Interviewer: What is the target?

Designer: An archaeal transcriptional repressor, or possibly one domain of it.

Interviewer: Here is the target sequence: MIINKKRWTAQKVVVMDFLKSVKTHPTAEMVFNEVKAKLPNITLATVYRNLNSLAEDGAILRLEINKEYHYDADTSYHQHCVCKKCGKISDVFQKEITKYALKKLEAEFYPESVNIVYFGTCKECYRRTKNDKQKSTKL

And the starting minibinder: MSRLKRAVLAFFRRLGLSGLVAEDDDVTADDLLEAYARKRFGPMSPEELERFKRRMLRRVEAAARRAQ

Where do they meet?

Designer: A loop and the second helix of the binder lie against the target helix that carries Leu44, Ala45, Tyr48 and Arg49. The binder's next loop reaches the strands around target Tyr69. All structures here are computed, and the binding outcomes drawn from them are predictions, not measurements.

Interviewer: Take A35Y, in the binder's second helix. Does predicted binding go down?

Designer: Yes, it goes down. Ala35 rests against target Ala45 and Tyr48, and with tyrosine the model finds no reliable placement for the binder. The ring is probably too large for so close an approach.

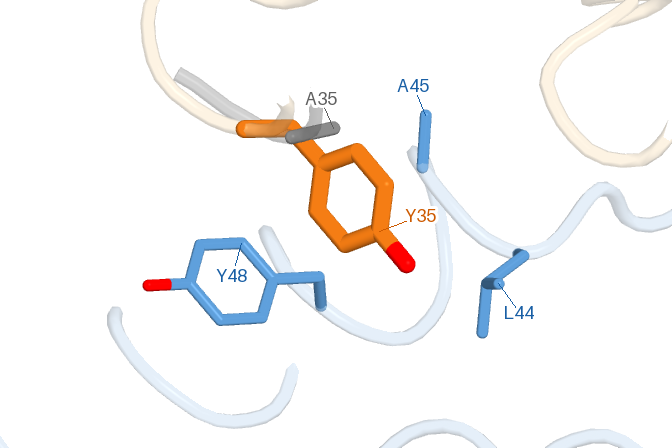
A35Y near target Leu44, Ala45 and Tyr48, with the old side chain gray, the new one orange and target residues blue. These views use one predicted model apiece and draw its polar contacts as dashes; the text follows the consensus of the predictions, so the two can differ.

Interviewer: Quick check on K39Y, one turn along: gain, loss or wash?

Designer: A predicted loss. Lys39 forms a salt bridge with target Glu29, and the tyrosine variant has no dependable pose. That leaves open whether the missing charge or the new side chain is responsible.

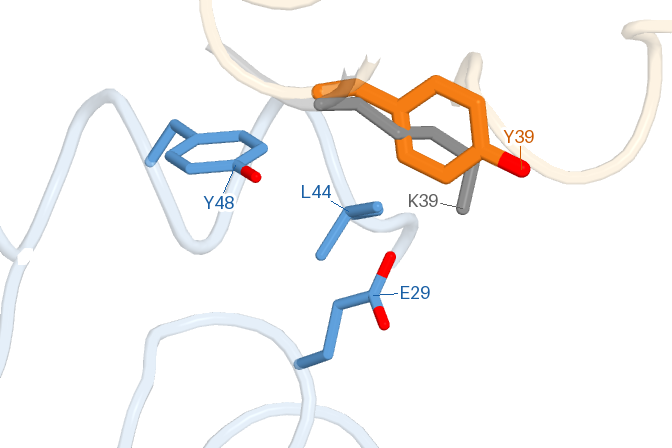
K39Y, laid onto the earlier design's pose, with target Glu29, Leu44 and Tyr48.

Interviewer: Classify the effect of the loop mutation V27I on affinity: enhancing, neutral or detrimental?

Designer: Enhancing, by prediction. Val27 touches target Thr46, while isoleucine, one carbon longer, also reaches Arg49. The loop seems to settle more closely: binder Gly19 gains a backbone hydrogen bond with target Leu44, Leu20 meets target Ala45, and Asp24 bonds to target Thr46. This variant becomes the running best.

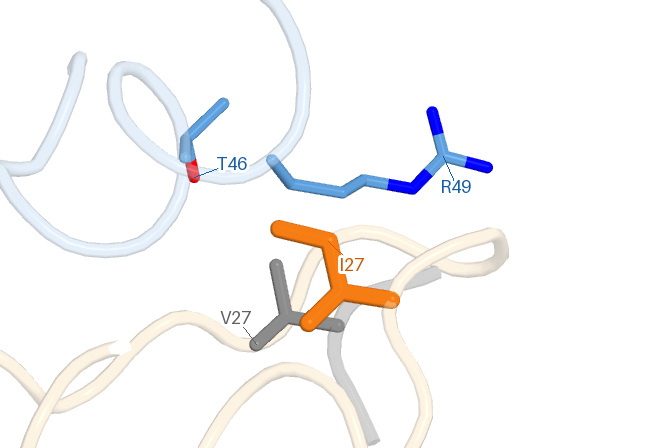
V27I beside target Thr46 and Arg49.

Interviewer: Does L20H, in the same loop, leave binding unchanged?

Designer: No, predicted binding falls sharply. Leu20 lies against target Ala45, and with histidine no trustworthy complex emerges. A polar ring is probably a poor partner for this nonpolar patch.

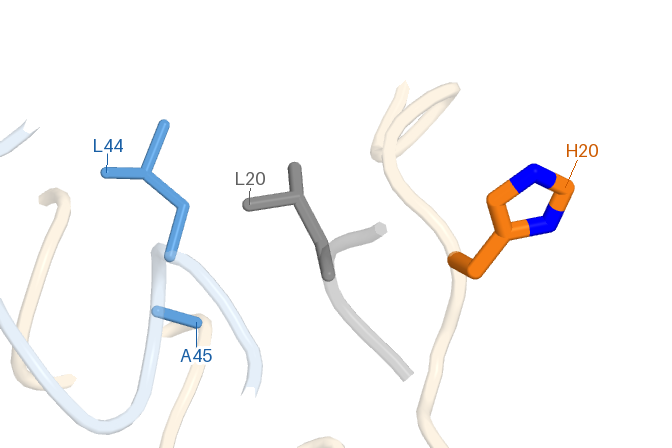
L20H beside target Leu44 and Ala45.

Interviewer: With L20F, does binding go down?

Designer: No, it is predicted to rise. Where leucine touches target Ala45, phenylalanine spans Leu44, Ala45 and Tyr48, and its backbone hydrogen bonds to Thr43 and Ala45. Binder Val21 now meets target Ala45, and Asp25 bonds to target Thr43 and Thr46, although earlier contacts from binder Gly19, Ala22 and Asp24 disappear. The broad nonpolar ring appears to anchor a rearranged loop. The running best is now L20F/V27I.

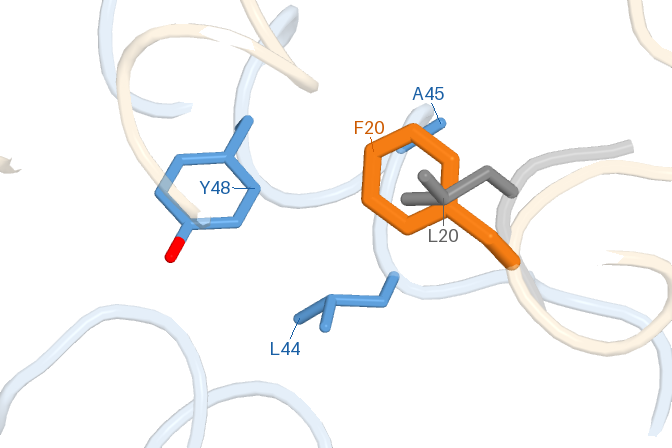
L20F with target Leu44, Ala45 and Tyr48.

Interviewer: D25T, also in that loop: gain, loss or wash?

Designer: A large predicted loss. Asp25 hydrogen bonds to target Thr43 and Thr46, whereas threonine keeps no lasting contact. Binder Phe20 also loses its backbone bonds, and new contacts elsewhere, including a salt bridge from binder Asp31 to target Arg49, do not compensate. A hydroxyl seems unable to replace the carboxylate.

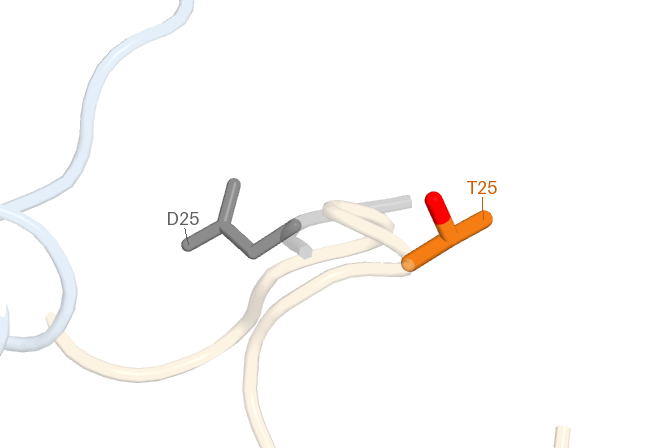
D25T, with the old binder laid onto the new pose and no target residue close enough to draw.

Interviewer: How would you classify P43M, in the loop after the second helix?

Designer: Strongly detrimental in the prediction. Binder Pro43 nestles against target Glu64, Lys67, Glu68 and Tyr69, and methionine leaves the binder's position uncertain. Proline's compact ring restricts the backbone, so it may supply both the fit and the loop's shape.

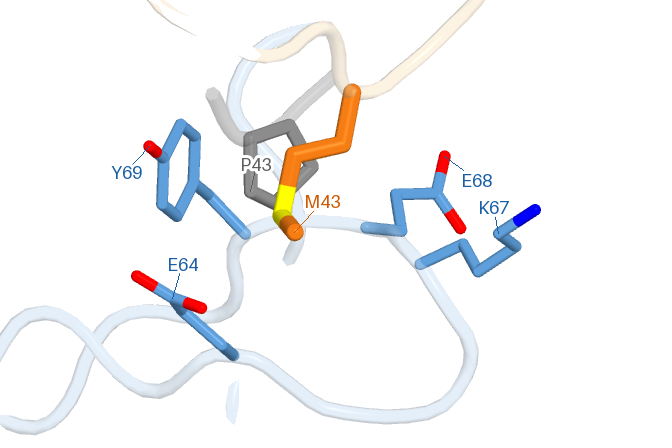
P43M with target Glu64, Lys67, Glu68 and Tyr69.

Interviewer: Does D25A leave binding unchanged?

Designer: No, expected binding goes down. Alanine cannot make aspartate's side-chain bonds to the two target threonines, and it stays out of steady contact. The loop's backbone bonds shift from Phe20 to Gly19, and binder Val21 leaves target Ala45. This suggests Asp25 helps hold its neighbours in place.

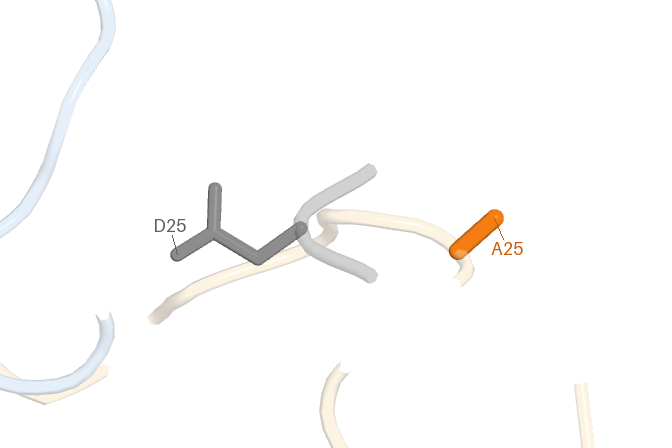
D25A, with the old binder laid onto the new pose and no target residue within drawing range.

Interviewer: After the loop mutation V21I, is binding lower?

Designer: Yes, the prediction is lower. Val21 touches target Ala45, but isoleucine makes no consistent contact. Phe20 loses its backbone bonds and Asp25 its bond to target Thr43, despite a new bond from binder Arg38 to target Tyr69. The extra carbon may unseat the loop.

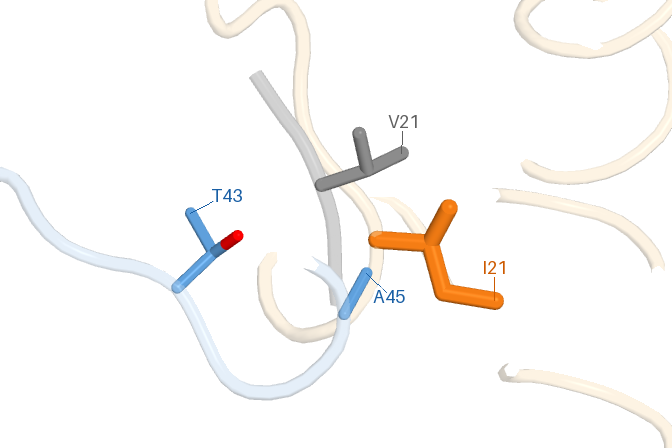
V21I near target Thr43 and Ala45.

Interviewer: What about R38Q, in the second helix: gain, loss or wash?

Designer: A large predicted gain. Arg38 lies against target Tyr48 and Tyr69 but brings its positive charge close to target Arg62. Glutamine keeps both tyrosine contacts and adds hydrogen bonds to target Asn52 and Tyr71, while Phe20 gives up its backbone bond to target Thr43. Relieved repulsion and the new bonds probably both help, though this variant cannot separate them. L20F/V27I/R38Q becomes the running best.

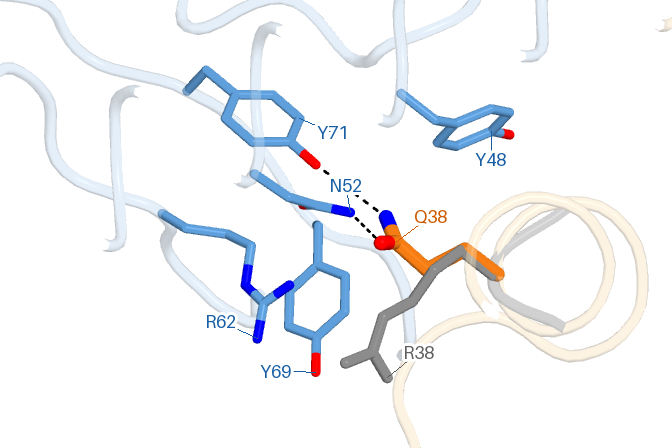
R38Q among target Tyr48, Asn52, Arg62, Tyr69 and Tyr71.

Interviewer: Is I27F enhancing, neutral or detrimental?

Designer: Highly detrimental, as modelled. Ile27 now sits against target Ala45 and Arg49. Phenylalanine keeps both and adds Thr46, and Phe20 regains its bond to target Thr43, but Asp25 loses its own bond there. The ring may touch more of the target at the cost of distorting the loop.

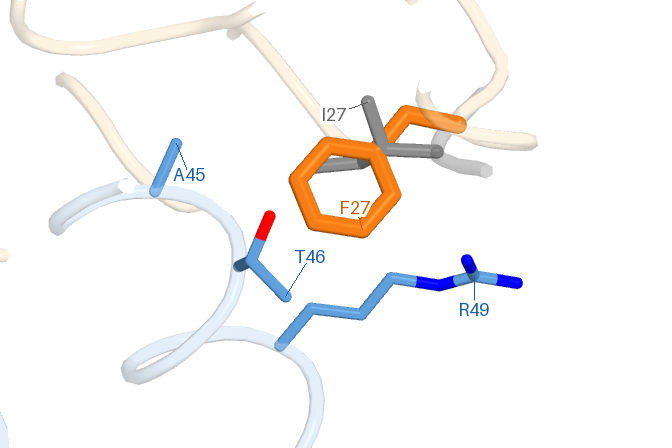
I27F with target Ala45, Thr46 and Arg49.

Interviewer: Does binding stay the same with A35L?

Designer: No, it is predicted to drop. Ala35 touches target Tyr48 in the running best. Leucine also reaches Ala45 and Arg49, but binder Asp31 loses its contact with that arginine. Together with the tyrosine result, this suggests the helix needs a small side chain here to sit close.

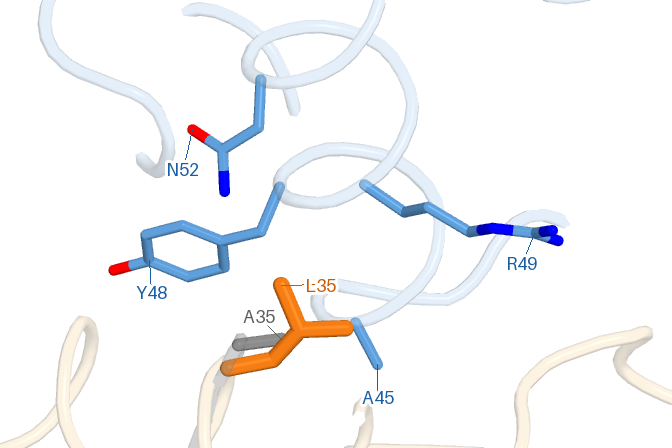
A35L with target Ala45, Tyr48, Arg49 and Asn52.

Interviewer: Does D25N lower binding?

Designer: Yes, steeply in the prediction. Asp25 bonds to target Thr43 and touches Thr46, while asparagine, though almost the same shape, holds neither. With threonine and alanine also faring worse, the carboxylate itself looks important. It accepts hydrogen bonds strongly, and negative charge generally suits the start of a helix, where these target threonines sit.

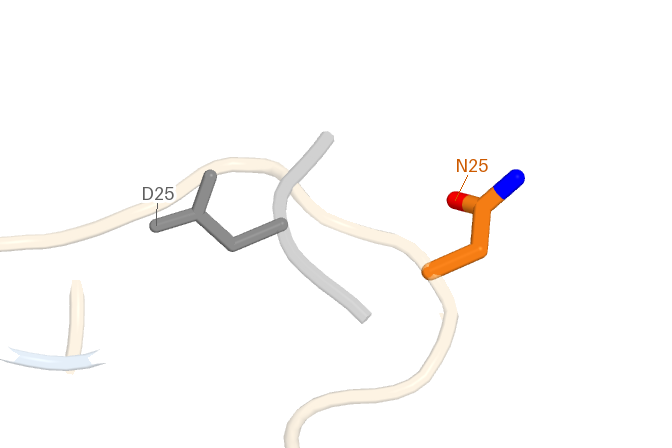
D25N, with the old binder laid onto the new pose and no target residue near enough to show.

Interviewer: Quick check on K39M: gain, loss or wash?

Designer: A predicted wash. Lys39 pairs with target Glu29 and, in this background, also leans on Leu44 and Tyr48. Methionine retains only Tyr48, so the salt bridge appears dispensable. The running best keeps lysine.

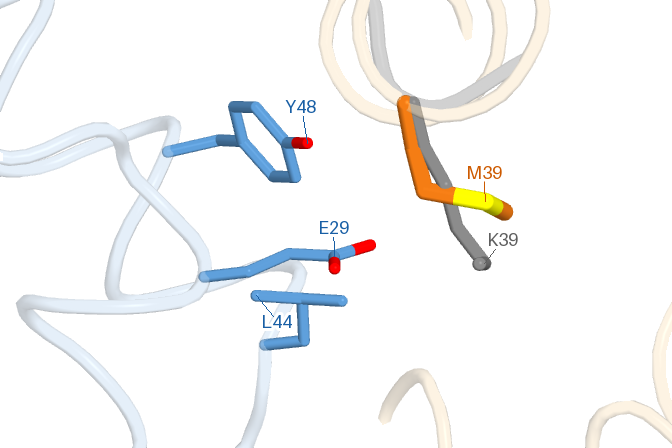
K39M with target Glu29, Leu44 and Tyr48.

Interviewer: How do you classify I27Y?

Designer: Detrimental by a wide predicted margin. Like phenylalanine, tyrosine adds target Thr46 to isoleucine's contacts with Ala45 and Arg49, and Asp25 again loses its bond to target Thr43 as Phe20 gains one. Binder Val21 also comes off target Ala45. Isoleucine seems to fill a space that valine underfills and aromatic rings crowd.

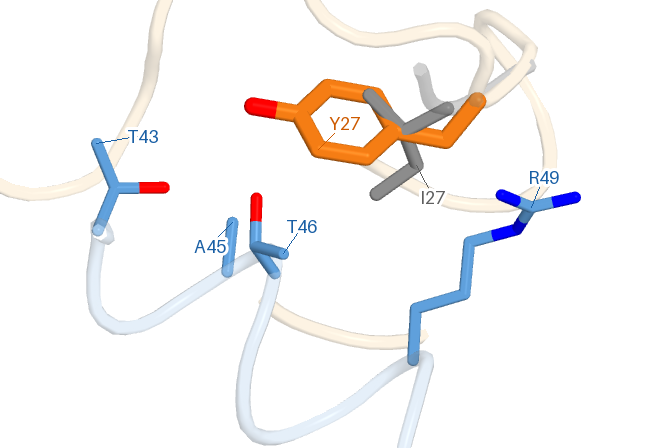
I27Y with target Thr43, Ala45, Thr46 and Arg49.

Interviewer: Does K39F leave binding unchanged?

Designer: Yes, predicted binding is about level, and lysine stays. Phenylalanine gives up the salt bridge to target Glu29 but retains Leu44 and Tyr48, so nonpolar contact seems sufficient. The contacts do not explain why tyrosine fares worse, and that variant also has a different background, the starting design.

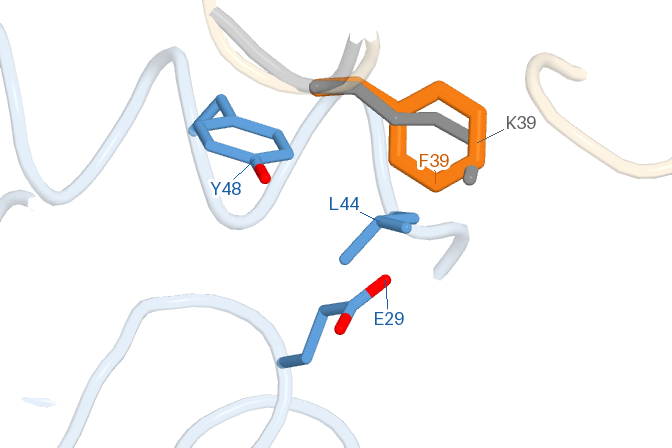
K39F with target Glu29, Leu44 and Tyr48.

Interviewer: With the loop mutation D26N, does binding go down?

Designer: No, it is expected to stay about level. Asp26 hydrogen bonds to target Arg49 through its backbone, and asparagine does the same, which probably explains why the charge matters little. The running best keeps aspartate.

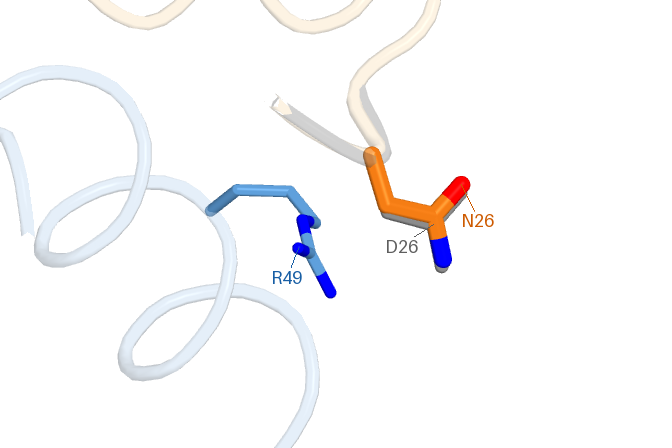
D26N beside target Arg49.

Interviewer: And F20W: gain, loss or wash?

Designer: A heavy predicted loss. Tryptophan covers the same target residues as phenylalanine, Leu44, Ala45 and Tyr48, but the backbone bond moves from Ala45 to Thr43. Binder Val21 loses target Ala45, and Asp26 loses its bond to target Arg49, with only an added touch between binder Lys39 and target Glu29 in return. The double ring likely pushes the loop out of position.

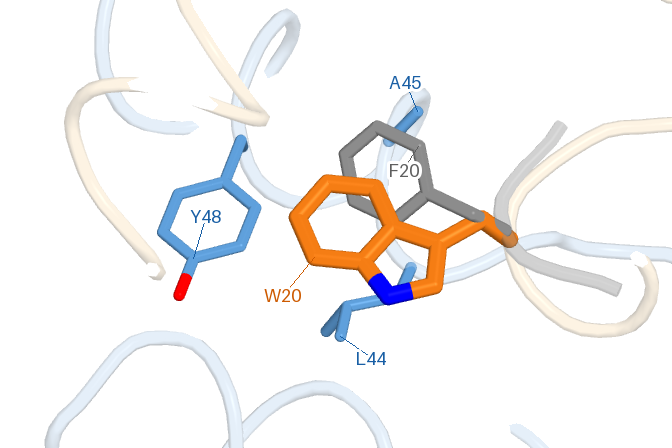
F20W with target Leu44, Ala45 and Tyr48.

Interviewer: Which design comes out best overall?

Designer: L20F/V27I/R38Q. It is predicted to bind far better than the start, and its interface is modelled with confidence.

Its sequence is: MSRLKRAVLAFFRRLGLSGFVAEDDDITADDLLEAYAQKRFGPMSPEELERFKRRMLRRVEAAARRAQ

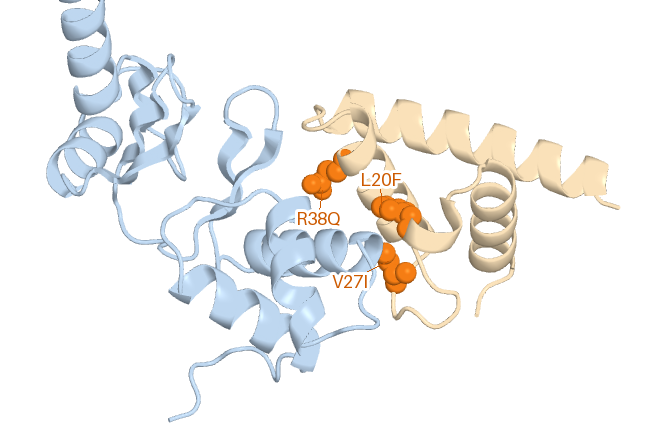
The whole final complex, with the target pale blue, the binder pale orange and the side chains that differ from the start as orange spheres.

Interviewer: So what does this target want from a binder?

Designer: The predictions favor a closely fitted loop at the start of the target's Leu44 helix. That means phenylalanine at binder position 20 over target Leu44, Ala45 and Tyr48, valine at 21, aspartate at 25 beside target Thr43 and Thr46, and isoleucine at 27 against target Ala45 and Arg49.

Further along the binder, they favor a small alanine at 35, a neutral, hydrogen-bonding glutamine at 38 facing target Asn52 and Tyr71, and proline at 43 against the target strands. Position 26 accepts asparagine, and 39 accepts methionine or phenylalanine.

They argue against histidine or tryptophan at 20, aromatic rings at 27, added bulk at 21 or 35, replacing Asp25 or Pro43, and a positive charge near target Arg62. Tyrosine at 39 is also disfavored, at least in the starting design. Touching more target residues is no guarantee of better predicted binding when it disturbs the neighbouring contacts.